The target is a Roadblock/LAMTOR2 domain-containing protein from Bacteria candidate phyla.

Target sequence: MSGPRLKLALEHDGASRGRHVRDIVEELKRLYGVRGALIVAPDGFVIAAELPGSVEVDSLAALAATLGRELETSATRMGRPSFSTALFSADDGTMFLAASRIGYLVVLAEAQVSVQAIRGALADAIALIEAAWAPGEATG

Starting nanobody, numbered sequentially along its chain: EVQLVESGGGLVQPGRSLTLSCAASGFTSRIILTGWYRQAPGKQRELVAAIVSRWYRYADSVKGRFTISRDNAKNSIYLQMNSLRPEDTALYYCAARPDSSRDLYWGQGTQVTVSS

Here is the predicted structure of the unmutated complex.
């Protein structure tokens, strides 16, 4: 219920927001050594994706949502508000998982990429996403 | 104390231009996001333009007309607004996020009114 309605609502109520998110995913995909990028809601709904045809989108989205929720729960138990970035390395590549206000960003990258460059790009992407979604009152 | 102070708002005729300025002070860490938001009466605050690193974003309604820029030496953020329309009428807020916080800091706002 939440997945299809959220996607339709984003297209109807916030075409600018939806376009921003799709643009961010496309920009992440274009980075050196990146094979694909995905943004998924905590319930597993795919918000935006640019993934190779060999990747089962729904399986990756479900995995990312599950891992993200578990990492947030673990961070809370350790007295931290959330996690920022996690990475999972294997022989043939690295998956990056990062938390944002709208869900989790996933980057699938080749094994030889600069971890620091990808982490930086993810932090920038999250800042842009959250700028569009959460304009709050001033602090201070 | 962190402060963001907007200036440059006013009453202008449609088709004219206006430049908003925002002076930032009191930040002790690098600012990773700077932006301008606006809120029209009865509406939610919306993003107008933002800078993160080399990435620029604009609301669709202002693309080609508005330009955000940043002067790091002066700790100032600018919004050049060209070809103003009555629907651009709003209270405009400067916003910044330092590296040390996930929260945006906001200014008090400067009013822009576009009317004949």
């Amino acid at each position: 219920m939440s997945g299809p309605r959220l996607k339709l609502a984003l297209e109807h109520d916030g075409a600018s927001r939806g376009r921003h998110v799709r643009d961010i995913v496309e920009e992440l995909k274009r980075l050196y050594g990146v094979r694909g990028a995905l943004i998924v809601a905590p319930d597993g709904f795919v918000i935006a994706a640019e993934l190779p045809g060999s990747v089962e989108v729904d399986s990756l989205a479900a995995l990312a949502a599950t891992l993200g929720r578990e990492l947030e729960t673990s961070a809370t138990r350790m007295g931290r508000p959330s996690f920022s970035t996690a990475l999972f390395s294997a022989d043939d590549g690295t998956m990056f998982l990062a938390a944002s206000r709208i869900g989790y960003l996933v980057v699938l990258a080749e094994a030889q990429v600069s971890v620091q460059a990808i982490r930086g790009a993810l932090a920038d992407a999250i800042a842009l996403i959250e700028a569009a979604w959460a304009p709050g009152e001033a602090t201070g | 104390e962190v402060q963001l102070v907007e200036s440059g708002g006013g009453l202008v005729q449609p088709g004219r231009s206006l430049t908003l300025s925002c002076a930032a002070s009191g930040f002790t860490s690098r600012i990773i996001l700077t932006g301008w938001y606006r809120q029209a009466p009865g509406k939610q605050r919306e993003l107008v333009a933002a800078i993160v690193s080399r990435w620029y974003r604009y609301a669709d309604s202002v693309k080609g007309r508005f330009t955000i820029s940043r002067d790091n030496a002066k700790n100032s953020i600018y919004l050049q607004m060209n070809s103003l329309r009555p629907e651009d009428t709003a209270l405009y807020y400067c916003a910044a996020r330092p590296d040390s916080s996930r929260d945006l800091y906001w200014g008090q706002g400067t009013q822009v009114t576009v009317s004949s």

Every structure here, and every gain or loss in binding, came from computation, and none was checked by experiment.

The first step made two mutations in the binder, S53R/R97L. S53, in CDR2, only grazed the target's D124, while R97, in CDR3, formed a salt bridge with the target's E130. The pair was predicted to bind far worse than the start. The variant could not be placed reliably on the target, so we had no new contacts to read. Leucine cannot form a salt bridge, which made position 97 a suspect, but this step alone could not separate the mutations.

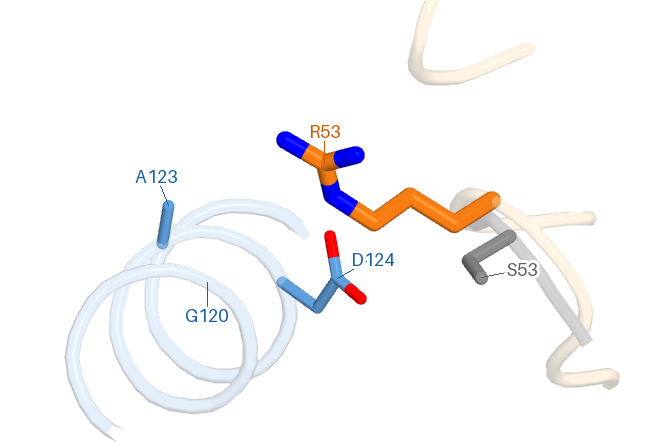
Binder mutation S53R, overlaid on the earlier pose, with the old side chain in gray, the new one in orange and target residues G120, A123 and D124 in blue. These views use one predicted model apiece and draw its polar contacts as dashes; only those that persist from model to model count as bonds in the text.

Back on the starting design, the second step tried Y56T/R97L. The binder's Y56, in CDR2, had no lasting contact with the target, and R97 was again the partner of target E130. This variant underperformed badly in silico, and its position on the target was uncertain. The mutation it shared with the first step was R97L.

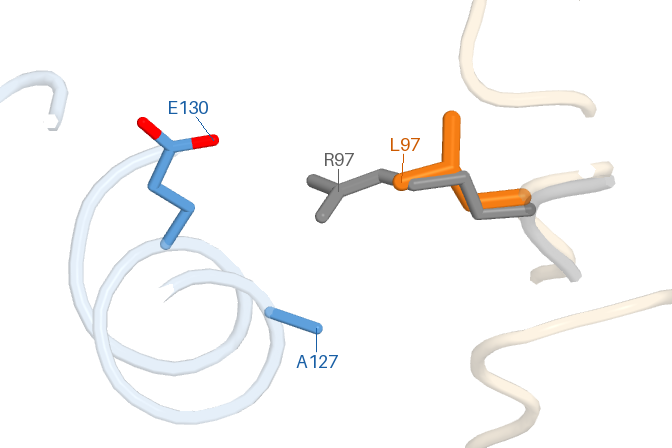
Binder mutation R97L, overlaid on the earlier pose, beside target A127 and E130.

The third step, R102F, changed another CDR3 arginine that formed a salt bridge with target E130. It was predicted to bind worse, though the drop was less severe. No dependable complex emerged. Phenylalanine offers bulk without charge, so the likely cost was the lost pairing with the glutamate.

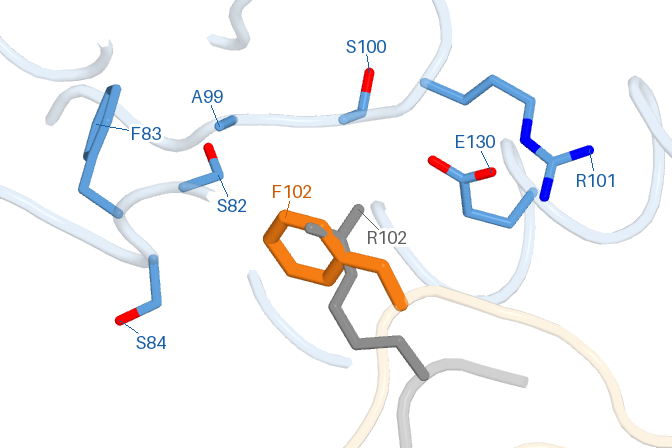
Binder mutation R102F with target residues including F83, R101 and E130.

Next came T34M/S53R/R97L, still on the starting design. The binder's T34, in CDR1, made no steady contact, S53 sat at the edge of target D124, and R97 paired with target E130. Predicted binding was far worse. With no settled arrangement to inspect, we could say only that adding the methionine did not rescue the pair from the first step.

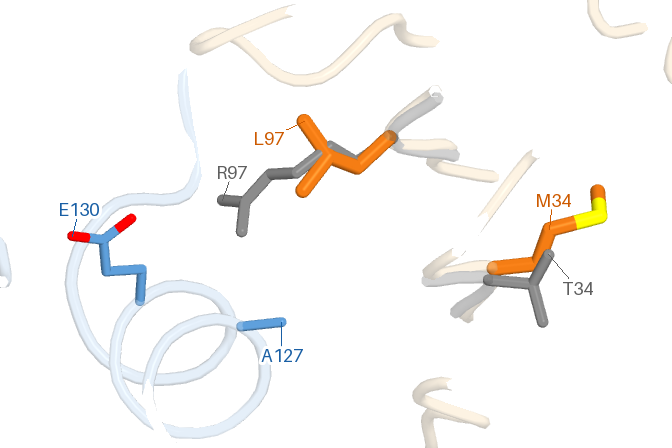
Binder mutations R97L and T34M, overlaid on the earlier pose, with target A127 and E130.

Step five was S53R/R97L/S100G. Alongside the residues facing target D124 and E130, it changed the binder's S100, a CDR3 residue with no regular target partner. It underperformed in silico by a wide margin, and no clear binding mode appeared. Glycine gives a loop more freedom, but whatever it did here was not enough to offset the other mutations.

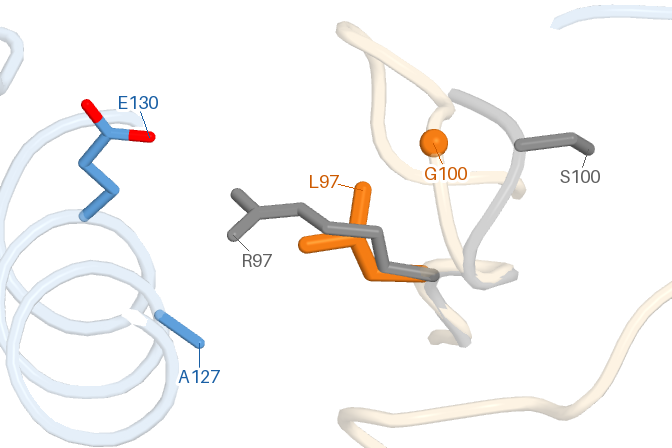
Binder mutations R97L and S100G, overlaid on the earlier pose, with target A127 and E130.

Step six made R97L alone, replacing the arginine that bridged to target E130 with a shorter, uncharged side chain. The variant was predicted to bind far worse. It too lacked a trustworthy placement, but now we could assign the effect: in the starting design, this mutation was sufficient for a large loss. That interface probably leaned heavily on the charge pair.

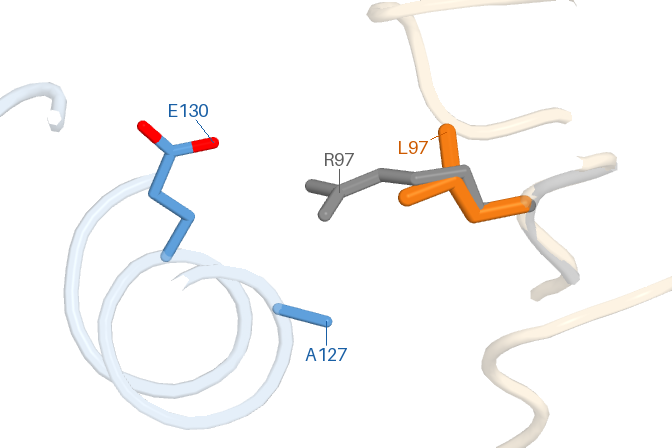
Binder mutation R97L alone, overlaid on the earlier pose, near target A127 and E130.

In step seven the mutations were R57N/R97K. The binder's R57, in CDR2, lay against target H20 and L128 and formed a salt bridge with target E27, while R97 held its bridge to E130. In silico, the result greatly underperformed the start, which remained the best design so far. The geometry of the complex was unresolved. Asparagine gives up arginine's reach and charge, and lysine keeps the charge with a smaller tip, so either mutation could have contributed.

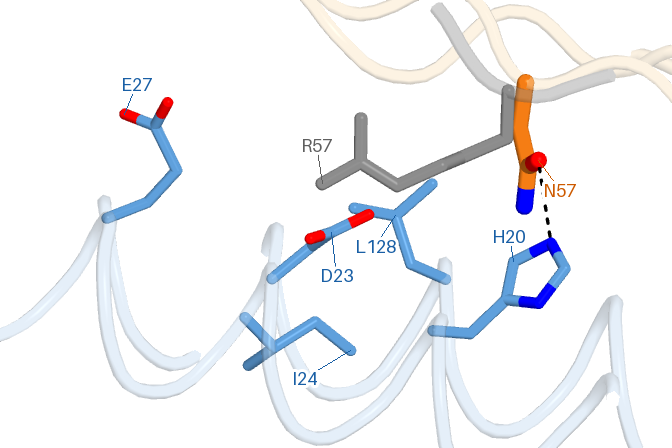
Binder mutation R57N among target H20, D23, I24, E27 and L128.

Step eight combined S53R/Y56T/S100G. Of the binder residues replaced, S53 brushed target D124, and neither Y56 nor S100 was in steady contact. This design was predicted to bind far better, and all three mutations were carried forward.

The new R53 formed a salt bridge with target D124, while T56 and G100 still had no steady partners. Elsewhere, binder L33 now rested against target L128, binder Y37 against target A134, and binder R54 against target A121. Binder V52 lost its contact with target A127, and binder R57 its bridge to target E27. A positive charge beside an exposed aspartate was a plausible source of the gain, but the three mutations arrived together, and the other two may have helped by shaping the loops.

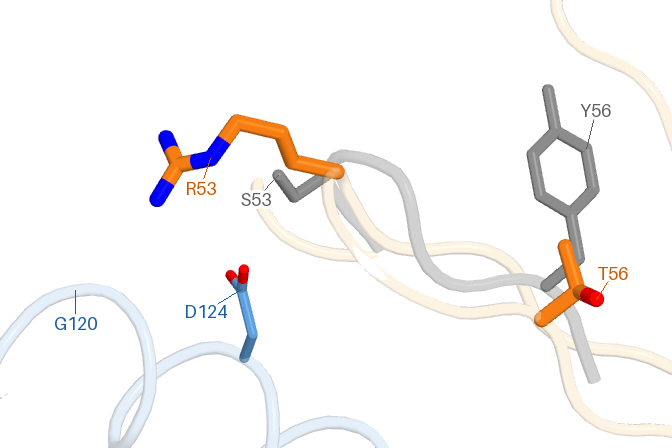
Binder mutations S53R and Y56T with target G120 and D124.

From that design, step nine tried R53D/R54K. Both of these CDR2 arginines formed salt bridges with target D124, and R54 also touched target A121. The variant underperformed sharply in silico and could not be positioned with confidence. An aspartate facing another aspartate would be expected to repel it, although the lysine at 54 may have added to the loss.

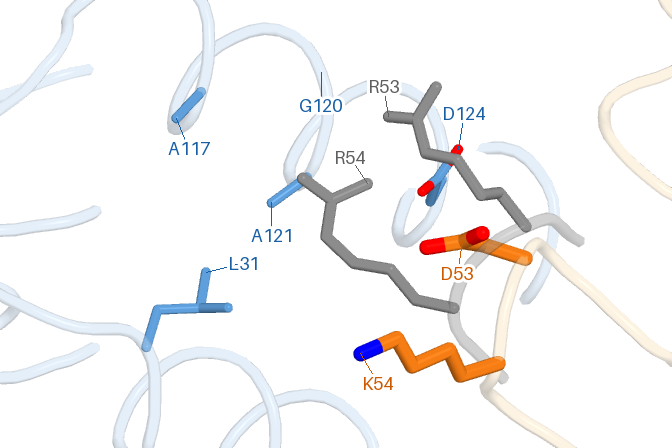
Binder mutations R54K and R53D with target L31, A117, G120, A121 and D124.

Step ten put R97L into the best design so far, where R97 lay against target A127 as well as bridging to E130. The prediction was for far worse binding. This time there was a complex to examine. L97 kept the contact with A127, and binder L33 gained one with target A131, but E130 lost its bridges both to position 97 and to binder R102. In this setting, the leucine seemed to loosen CDR3's hold on the glutamate with little in return.

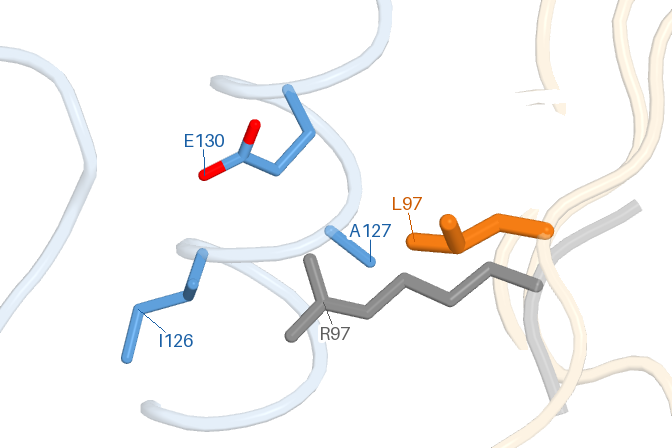
Binder mutation R97L next to target I126, A127 and E130.

Then came V52I/R102Y, again on the design from step eight. The binder's V52, in CDR2, nestled against target D124 and L128, and R102 paired with target E130. The variant was predicted to bind much worse, with no convincing fit to the target. Losing the charge at 102 was consistent with the earlier phenylalanine result, and the larger isoleucine may also have crowded the target helix.

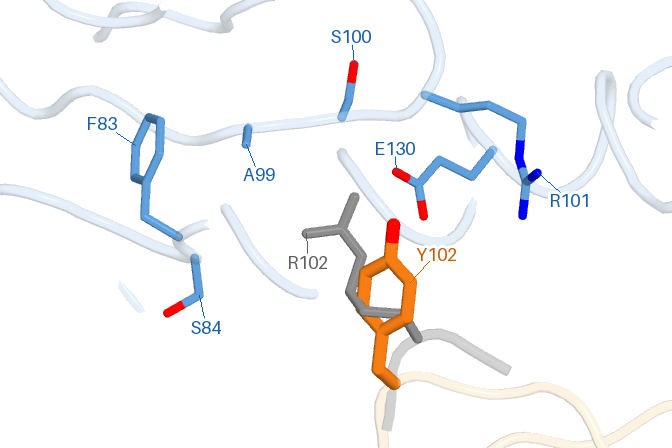
Binder mutation R102Y, overlaid on the earlier pose, with target residues including F83, R101 and E130.

Step twelve was a single mutation, R53K, at a binder arginine that formed a salt bridge with target D124. It outperformed the best design so far in silico, and the lysine was kept.

Curiously, K53 hardly reached D124. The new contacts belonged to its neighbor, binder R54, which settled against target G120, made a hydrogen bond to that glycine's backbone, and used its own backbone to hydrogen-bond to D124. Glycine has no side chain, so a helix can be approached closely there. The lysine probably left R54 room to do so while keeping the loop positive. A direct salt bridge from position 53 was evidently dispensable.

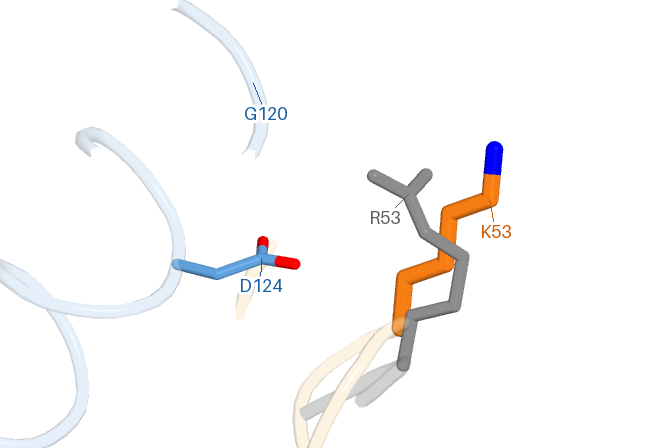
Binder mutation R53K beside target G120 and D124.

Step thirteen introduced V52K/R54Q/R97G. The binder's V52 touched target D124 and L128, R54 engaged target G120, A121 and D124, and R97 met target A127 and E130. The combination underperformed heavily in silico and gave no reliable structure of the complex. Each mutation had a possible cost: a charge pushed toward a nonpolar leucine, a charge withdrawn from D124, and a side chain removed altogether. Their shares could not be told apart.

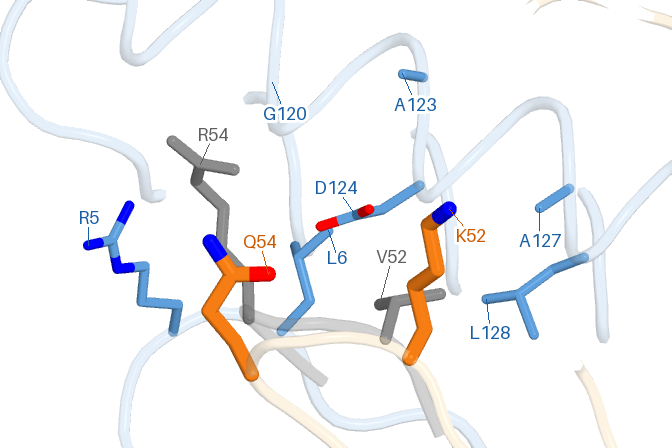
Binder mutations R54Q and V52K with target residues including G120, D124, A127 and L128.

Step fourteen applied T34M/R97L to the design from step twelve. The binder's T34 still had no steady contact, and R97 still lay on target A127 and bridged to E130. The variant was predicted to bind better, and both mutations stayed.

L97 now pressed against both A127 and E130, while M34 had no consistent target partner. Binder I32 gained a contact with target A127. Binder R57 left target D23, which it had been touching and pairing with, and recovered its bridge to target E27. Binder R54 lost its close packing with target D124 but kept its polar bonds there.

Why was leucine acceptable now? The methionine may have adjusted how CDR1 and CDR3 sat together, yet the same pair had fared badly in step four. The remodelled CDR2 may therefore have been needed too, holding the binder well enough for nonpolar contact to stand in for a charge pair. The contacts alone did not settle it.

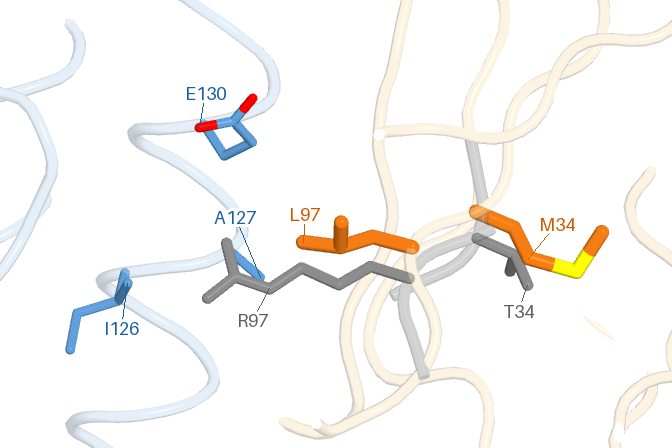
Binder mutations R97L and T34M with target I126, A127 and E130.

Step fifteen made A50F/R54N/W55E, all in the binder's CDR2. A50 just reached target L128, R54 held target G120, A121 and D124, and W55 spread across target E27, L28, A121, D124, A125 and L128. Binding was predicted to be far worse, and the variant found no well-defined seat on the target. Glutamate in place of tryptophan probably gave up a broad nonpolar contact while putting negative charge near E27 and D124. The bulkier residue at 50 and the shorter, neutral one at 54 could also have hurt.

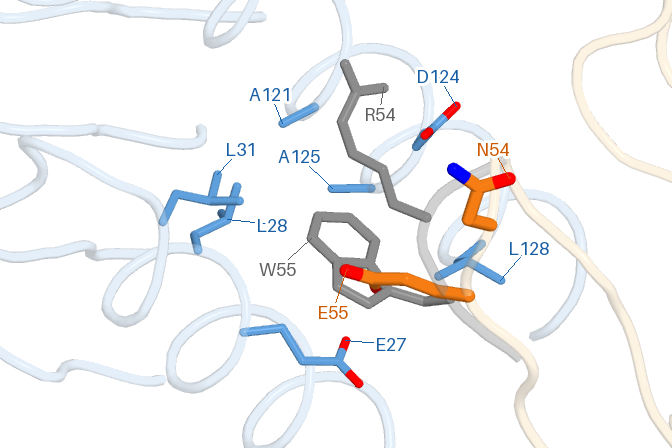
Binder mutations W55E and R54N, overlaid on the earlier pose, with target residues including E27, L28, D124 and L128.

The best design overall was the one from step fourteen. It carried T34M/S53K/Y56T/R97L/S100G and was predicted to bind far better than the start, with a confidently modelled interface.

Final sequence: EVQLVESGGGLVQPGRSLTLSCAASGFTSRIILMGWYRQAPGKQRELVAAIVKRWTRYADSVKGRFTISRDNAKNSIYLQMNSLRPEDTALYYCAALPDGSRDLYWGQGTQVTVSS

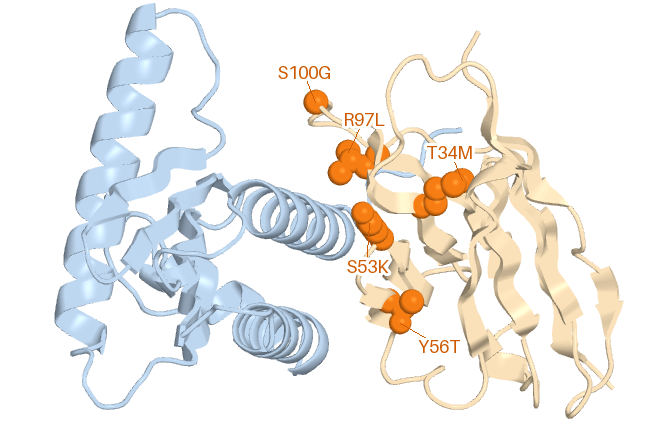
The whole final complex, with the target in pale blue, the binder in pale orange and the side chains that differ from the start as orange spheres.

So what did this target want from a binder? The predictions favored nonpolar side chains over its alanine-rich helix, with complementary charges around them. Binder I32, L33, V52 and L97 covered the patch around target A127 and L128, and a large aromatic residue, W55, spanned from that helix to target L28. From the framework, Y37 and L47 met target A131, with the tyrosine hydrogen-bonding to its backbone. Binder R54 paired with target D124, binder R57 with target E27, and binder D60 with target R19. Most of these positions were never varied alone, so their roles rested mainly on the modelled contacts.

At binder position 53, the predictions preferred lysine to arginine, apparently for the sake of R54. They disfavored combinations that put acidic residues at 53 or 55, enlarged V52 or shortened R57. Variants with an aromatic residue at 102 also lost ground, although R102 was not part of the final interface. Position 97 depended on its surroundings: the predictions favored arginine facing target E130 in the earlier designs, and accepted leucine only in the company of M34, K53, T56 and G100.